Client: What is the target, and where does the binder sit?

Consultant: It is uL6, a protein of the large bacterial ribosomal subunit. The site consists mostly of loops, rich in lysine and glycine, with a few strand residues. Everything said here about structures and binding comes from computed predictions, not measurements.

Client: Here is the target: MSRIGKMPIEISDKVEVNLSGNEIKVKGPLGELSYTFSDKVEVKKEDNSVIVTPLNEQANALWGTTRAIINNMIIGVSKGYKKTLEINGVGYKFEVSGNKLILSIGYSHKVEMQVPAGLKAELDEKLKNVLHISGIDKQLVGEFASKVRAKKKPEPYKGKGIKYSDEHIRRKAGKTGGK

And the starting design, a 94-residue minibinder: SEELIYELRDLLTELSDTVVDLLPRLLEEEQGPVYDAANEVQAFVLRRIYRWSDARLEEMIGRVRGAIREARRIIRTGASPDRLLRMMDEIVSQ

Here is the predicted structure of the unmutated complex.
């Protein structure tokens, strides 16, 4: 029996939560999200909290996933989510035009990607090789950022490619002792 | 400091853009070496930039600015890239 499943998810200021059957709708300053949860978990709203409980012992994993999704929705509509990417390499470049992201990554042609609805892609105000991807849906932000990085993963010697800004490419100069 | 790191990273982008503009003006046999040297400067700096003191950052800012200025001079005058290559080699030899 898990006690952690009964820990309340705090509903932050100016976020509205509505439950109807197996559907939860979460509305905040940045937008709204909805989610249909399994009938093997119970979701209820008490005062300024959301409580998720498993309806049997076999629902413990599903309970944890459901709680995480709802918590992420509350954060998403109130604060939002953001992933930041860097592009490195001579001639490598991010460009943004409307809802298109355009990559110069060493091919004879530029690679175009559509920015999904609900996301915003914009270049950093100071560093032109830095791209910010933001939105209220944590999974969508992460998925799109991952797809962009996958277009040219960083290579280990010169670090050319697209990386997460907080990702450090671990490389050792192992052949000379690093002097 | 964060400001010096951002300044140096911005200069690396400017060097990249300037080298891209320079390459078509060079002899065919000169293009590869200049392209490779510019990539080596970028890799060298990015690998080390967060470990450098402010004094070291200011030194590197000056060196990268010098390389950009020389690349622009070559674009204007049609001069050989030999000095630019030596400047970039000196950066990565630090």
């Amino acid at each position: 029996m898990s006690r952690i499943g009964k820990m309340p998810i705090e509903i932050s200021d100016k976020v509205e939560v509505n439950l109807s059957g197996n559907e939860i709708k979460v509305k905040g300053p940045l937008g709204e999200l909805s989610y249909t949860f399994s009938d093997k978990v119970e979701v209820k709203k008490e005062d300024n909290s959301v409580i998720v409980t498993p309806l049997n012992e076999q629902a413990n994993a599903l309970w944890g996933t459901t709680r995480a999704i709802i918590n992420n929705m509350i954060i998403g509509v109130s604060k939002g989510y953001k992933k930041t990417l860097e592009i490195n390499g001579v001639g490598y470049k991010f460009e943004v035009s409307g809802n298109k992201l355009i990559l110069s990554i060493g091919y004879s042609h530029k690679v175009e990607m559509q920015v999904p609805a609900g996301l915003k892609a914009e270049l950093d105000e100071k560093l032109k090789n830095v791209l910010h991807i933001s939105g209220i849906d944590k999974q969508l932000v992460g998925e799109f950022a991952s797809k962009v990085r996958a277009k040219k993963k960083p290579e280990p010697y010169k670090g050319k490619g697209i990386k997460y800004s907080d990702e450090h490419i671990r490389r050792k100069a192992g052949k000379t002792g690093g002097k | 400091s964060e400001e010096l790191i951002y300044e140096l990273r911005d200069l690396l982008t400017e060097l990249s853009d300037t080298v891209v503009d320079l390459l078509p003006r060079l002899l065919e046999e000169e293009q590869g070496p200049v392209y490779d040297a510019a990539n080596e400067v970028q890799a060298f700096v990015l690998r080390r930039i967060y470990r450098w003191s402010d004094a070291r950052l200011e030194e590197m800012i000056g060196r990268v600015r010098g390389a950009i200025r020389e690349a622009r001079r070559i674009i204007r005058t049609g001069a050989s890239p030999d000095r630019l290559l030596r400047m970039m080699d000196e950066i990565v030899s630090q």

How do they meet?

Consultant: Binder helices 1 and 2 flank the target's Val90 loop. Helix 1 also reaches the target's Glu86 and Leu127, and helix 2 its Tyr157 and Lys158. Each variant is compared with the parent, the best design so far.

Client: What happens if the binder's Arg9 goes to Gln and Ala38 to Lys?

Consultant: That variant is expected to be a much weaker binder, with no reliable placement on the target. Arg9, in helix 1, forms a salt bridge with the target's Glu86, which neutral glutamine cannot do. Ala38, in helix 2, only grazes the target's Val90. Either swap could be responsible.

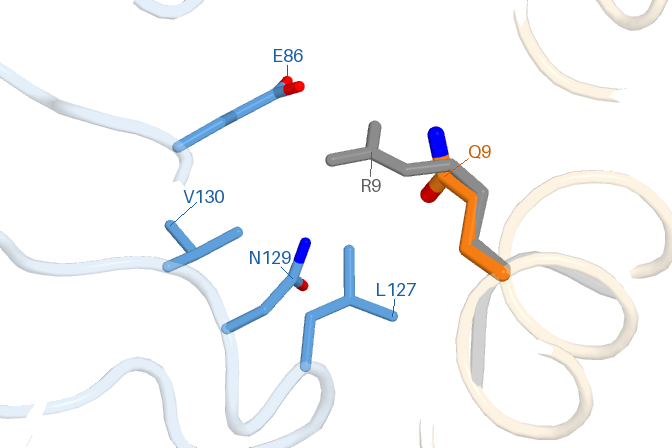
Arg9 to Gln, overlaid on the parent's pose near Glu86 and Leu127, with the old side chain gray, the new one orange and target residues blue. The close-ups each come from a single predicted structure, whose polar contacts are dashed; the discussion ignores those that don't recur across predictions.

Client: And Val20 to Ile with Gln42 to Gly?

Consultant: They are predicted to diminish binding sharply, leaving the pose uncertain. Val20, in helix 1, just brushes the target's Val90 and Gly91. Gln42, in helix 2, lies against the target's Asn88 and hydrogen-bonds to its Gly89 backbone. Glycine cannot supply that side-chain bond and tends to loosen helices, making it the likelier cause.

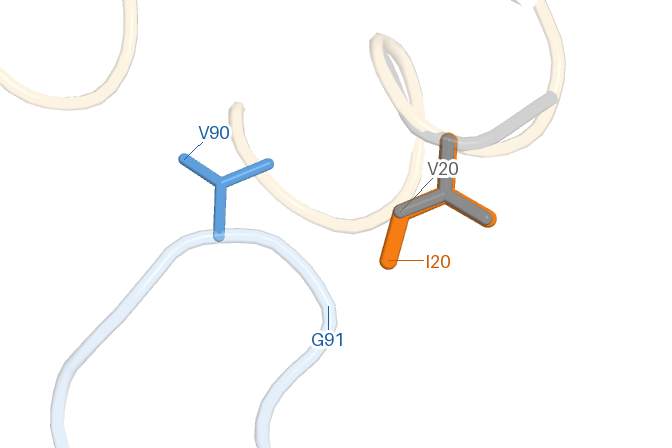
Val20 to Ile, overlaid on the parent's pose near the target's Val90 and Gly91.

Client: What about Arg9 to Lys and Ser16 to Met?

Consultant: The pair comes out far behind in the prediction, without a dependable pose. Lysine keeps the charge but has less reach toward the target's Glu86. Ser16, in helix 1, hydrogen-bonds to the target's Gly91 backbone; methionine adds bulk and lacks the hydroxyl, so it may fit poorly.

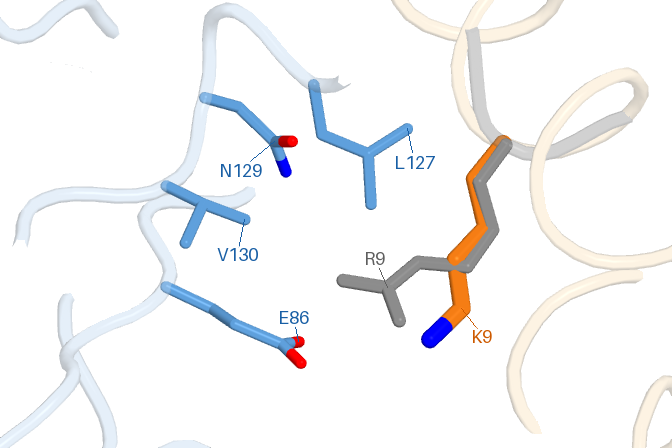
Arg9 to Lys, overlaid on the parent's pose near the target's Glu86 and Leu127.

Client: Glu3 to Asp and Thr13 to His, both in helix 1?

Consultant: This variant is predicted to bind far more weakly, and no convincing complex emerges. In the parent, Glu3 only skims the target's Lys126, and Thr13 its Lys128 and Asn129. Such faint contacts don't explain the result.

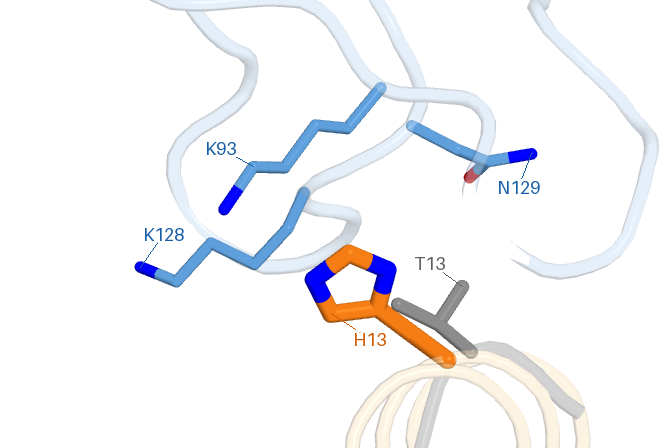
Thr13 to His beside the target's Lys93, Lys128 and Asn129.

Client: How about Glu3 to Gly with Val19 to Phe?

Consultant: Those swaps are predicted to impair binding severely, and the placement becomes unreliable. Val19, in helix 1, makes a hydrophobic contact with the target's Val90, where a ring may be too large. Glycine could also fray the start of the helix.

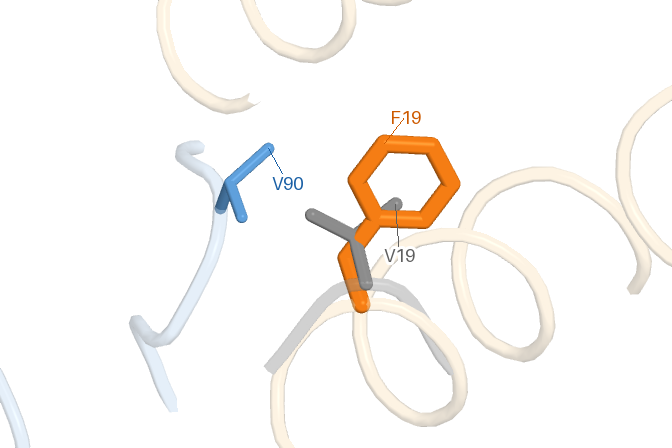
Val19 to Phe, overlaid on the parent's pose near the target's Val90.

Client: Asp10 to Ala in helix 1, and Leu27 to Lys in a loop?

Consultant: These are predicted to boost binding, and the variant becomes the parent. Position 10 grazes the target's Lys126 and Leu127 before and after, while position 27 makes no lasting contact. The contacts offer no explanation, though alanine may steady the helix.

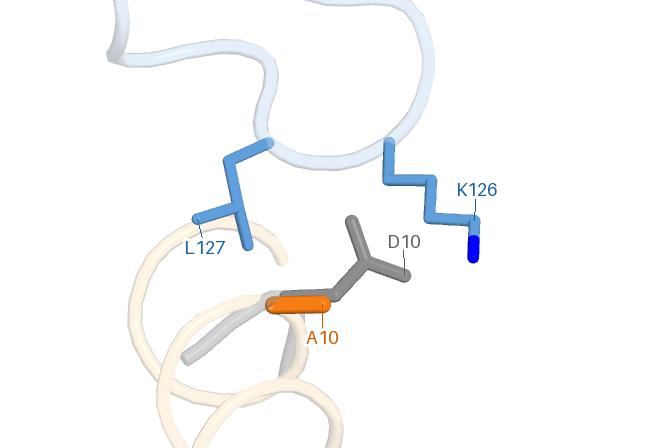
Asp10 to Ala beside the target's Lys126 and Leu127.

Client: What do Ala38 to Ile and Arg48 to Tyr do?

Consultant: They come out well behind in the prediction, with no trustworthy pose. Isoleucine adds branched bulk near the target's Val90, which may crowd it. Arg48, in helix 2, has no stable contact in this parent, so the cause remains unclear.

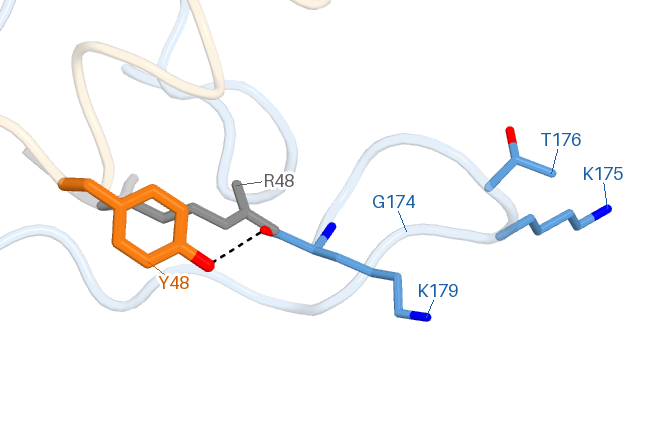
Arg48 to Tyr near the target's Gly174, Lys175, Thr176 and Lys179.

Client: And Asn39 to Tyr with Arg48 to Asp?

Consultant: Expect a much weaker binder. Asn39, in helix 2, hydrogen-bonds to the target's Val90 backbone. Tyrosine still touches Val90 and Lys160 and reaches Lys158, but loses that bond. The binder's Tyr35 and Arg47 also lose their hydrogen bonds to the target's Lys160 and Tyr157. Asp48 makes no lasting contact. The small amide seems to suit position 39 better than a ring.

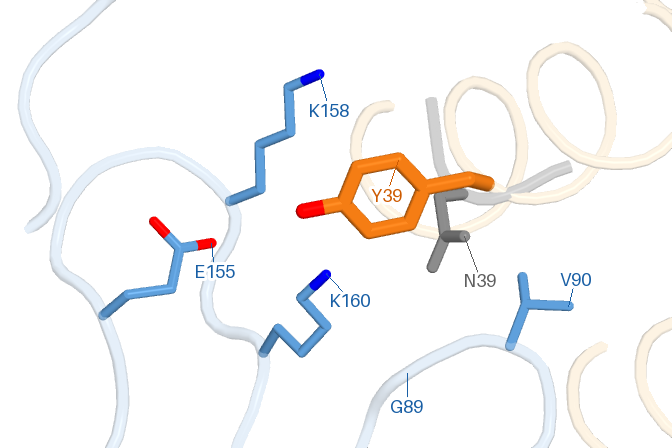
Asn39 to Tyr near the target's Val90, Lys158 and Lys160.

Client: What about Thr13 to Tyr and Ser16 to Trp?

Consultant: Together they are predicted to diminish binding greatly, and the pose is unresolved. Thr13 has only faint contacts to lose, whereas Ser16 has its bond to the target's Gly91 backbone. Tryptophan, like methionine earlier, may be too bulky there, though neither is tested alone.

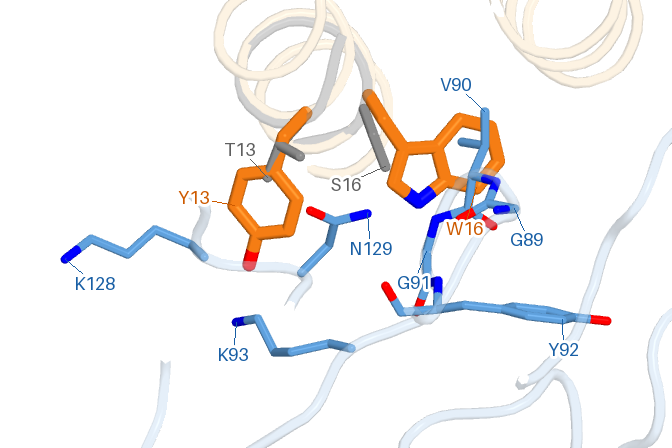
Ser16 to Trp and Thr13 to Tyr, overlaid on the parent's pose near the target's Gly91, Lys93 and Asn129.

Client: Val20 to Ser, Ala38 to Ile and Arg47 to Val?

Consultant: That combination is predicted to bind much more weakly, with no settled placement. Valine cannot replace the hydrogen bond from Arg47, in helix 2, to the target's Tyr157 backbone. Serine puts a polar group near the target's Val90, and Ile38 may again crowd it. The effects can't be separated.

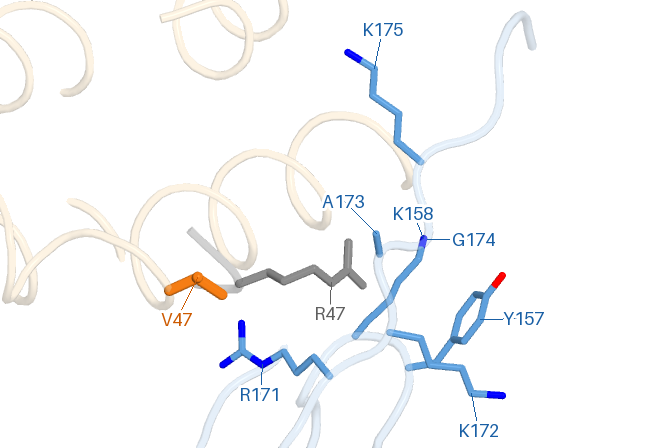
Arg47 to Val near the target's Tyr157, Lys158 and Arg171.

Client: Gln31 to Arg in helix 2, with Arg73 to Asp in helix 3?

Consultant: This one comes out ahead in the prediction, and both swaps carry forward. Neither position touches the target consistently, before or after, so any benefit is presumably indirect, perhaps through the binder's charge distribution.

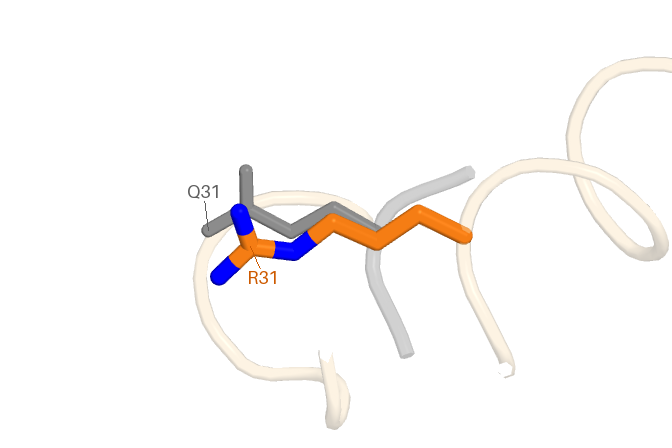
Gln31 to Arg, with no target residue close enough to be drawn.

Client: And Val20 to Phe with Leu46 to Ile?

Consultant: Predicted binding is about unchanged, so the parent stays. Phe20 lies more fully against the target's Val90 and Gly91. Ile46, in helix 2, keeps leucine's contact with the target's Asn88 and adds His168. The pose shifts, bringing the binder's Arg47 against Tyr157 but breaking Ser16's hydrogen bond and the salt bridge from the binder's Glu40 to Lys158. Gains and losses seem to cancel.

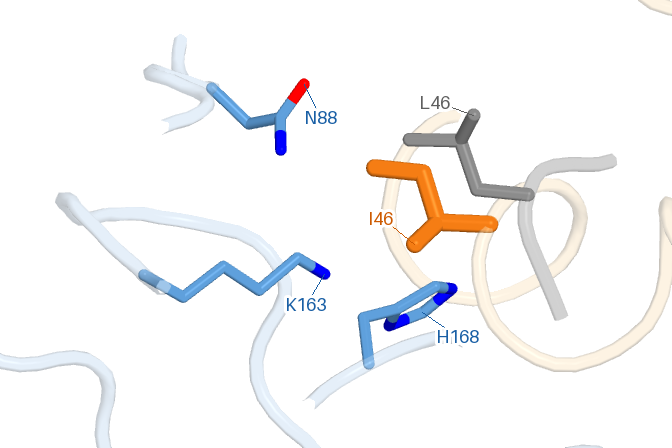
Leu46 to Ile near the target's Asn88, Lys163 and His168.

Client: What about Thr13 to Tyr, Asp17 to Met and Arg76 to Glu?

Consultant: The variant is predicted to bind more tightly and becomes the parent. Tyr13 rests against the target's Lys93, Lys128 and Asn129. Met17, also in helix 1, meets the target's Gly91 and Lys93, where aspartate had no lasting contact. A ring and a flexible nonpolar chain plausibly suit the lysines' hydrocarbon stems. Glu76, in helix 3, makes no steady contact. No swap earns sole credit, but Tyr13's presence suggests that Trp16 was the trouble in their earlier pairing.

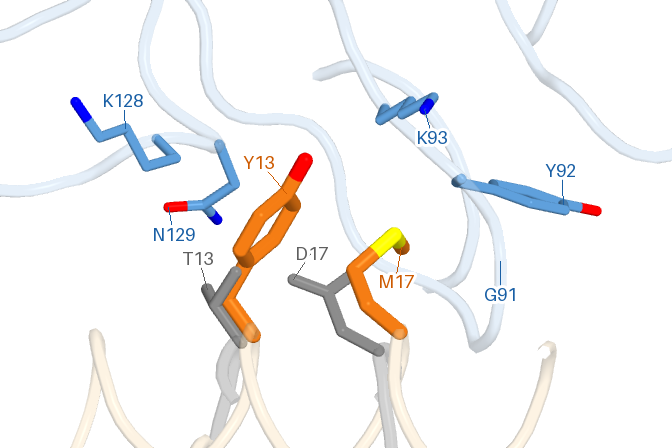
Thr13 to Tyr and Asp17 to Met near the target's Gly91, Lys93, Lys128 and Asn129.

Client: Tyr13 to Met, Glu40 to Asp and Gln42 to Met?

Consultant: They are predicted to impair binding substantially. Met13 retains only the target's Asn129. Asp40, in helix 2, keeps the salt bridge to the target's Lys158 but no longer lies along it. Met42 touches Gly89 and Val90 without glutamine's backbone bond, and the binder's Val20 loses the contact it has with Val90 in this parent. Several losses probably add up.

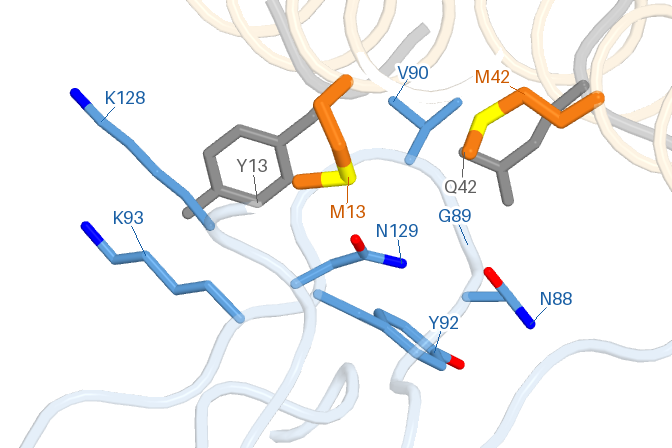
Tyr13 to Met and Gln42 to Met near the target's Asn88, Gly89, Lys93 and Asn129.

Client: How about Tyr13 to Leu, Ala43 to Asn and Leu46 to Tyr?

Consultant: This variant falls far behind in the prediction. Leu13 keeps the target's Lys128 and Asn129 but misses Lys93. Asn43, in helix 2, holds alanine's contact with the target's Lys158 and adds a bond to its Tyr157 backbone, while Tyr46 still meets Asn88. However, the binder loses Val20's contact with Val90, Tyr35's bond to Lys160 and Glu40's salt bridge, which apparently outweighs the new bond.

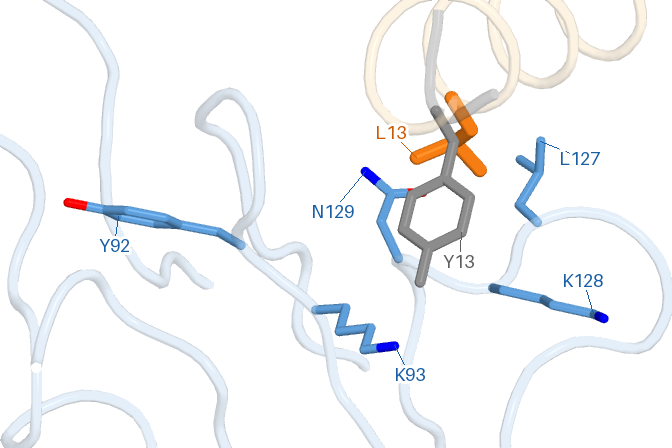
Tyr13 to Leu near the target's Lys93, Lys128 and Asn129.

Client: And Tyr13 to Gln with Ala43 to Arg?

Consultant: The result is expected to be a far weaker binder. Gln13 reaches only the target's Asn129. Arg43 loses alanine's contact with the target's Lys158, perhaps through size or charge repulsion. The pose shifts, and the binder's Val20 contact, Glu40 salt bridge and Arg47 backbone bond all go.

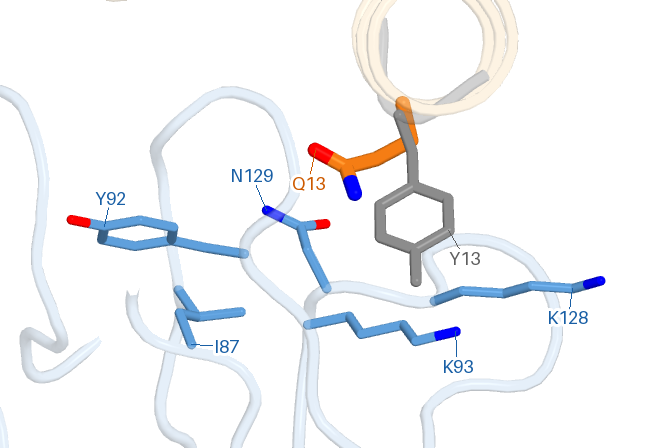
Tyr13 to Gln near the target's Lys93, Lys128 and Asn129.

Client: Which design is best overall?

Consultant: The one carrying Asp10 to Ala, Thr13 to Tyr, Asp17 to Met, Leu27 to Lys, Gln31 to Arg, Arg73 to Asp and Arg76 to Glu. It comes out far ahead of the start in the prediction, with a confidently modelled interface. Its Phe44, Arg48 and Gln94 also engage the target's tail, Gly177 to Lys179.

Its sequence is: SEELIYELRALLYELSMTVVDLLPRLKEEERGPVYDAANEVQAFVLRRIYRWSDARLEEMIGRVRGAIREARDIIETGASPDRLLRMMDEIVSQ

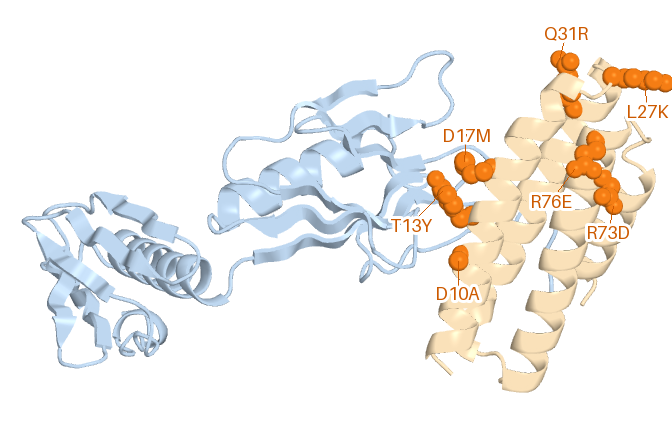
The whole final complex, with the target pale blue, the binder pale orange and side chains that differ from the start as orange spheres.

Client: So what does this target want from a binder?

Consultant: The predictions favor polar side chains that bond to its loop backbone: the binder's Ser16 to Gly91, Asn39 to Val90, Gln42 to Gly89 and Arg47 to Tyr157. They favor nonpolar cover for the target's Val90, from the binder's Val19, Val20 and Tyr35, and salt bridges from the binder's Arg9 to Glu86 and Glu40 to Lys158. Against the target's Lys93, they favor the binder's Tyr13 alongside Met17.

They argue against extra bulk at binder positions 16, 19, 38, 39 and 43, against replacing Tyr13 with something smaller, and against trading backbone hydrogen bonds for more surface contact. Since the swaps come in groups, these preferences remain inferences.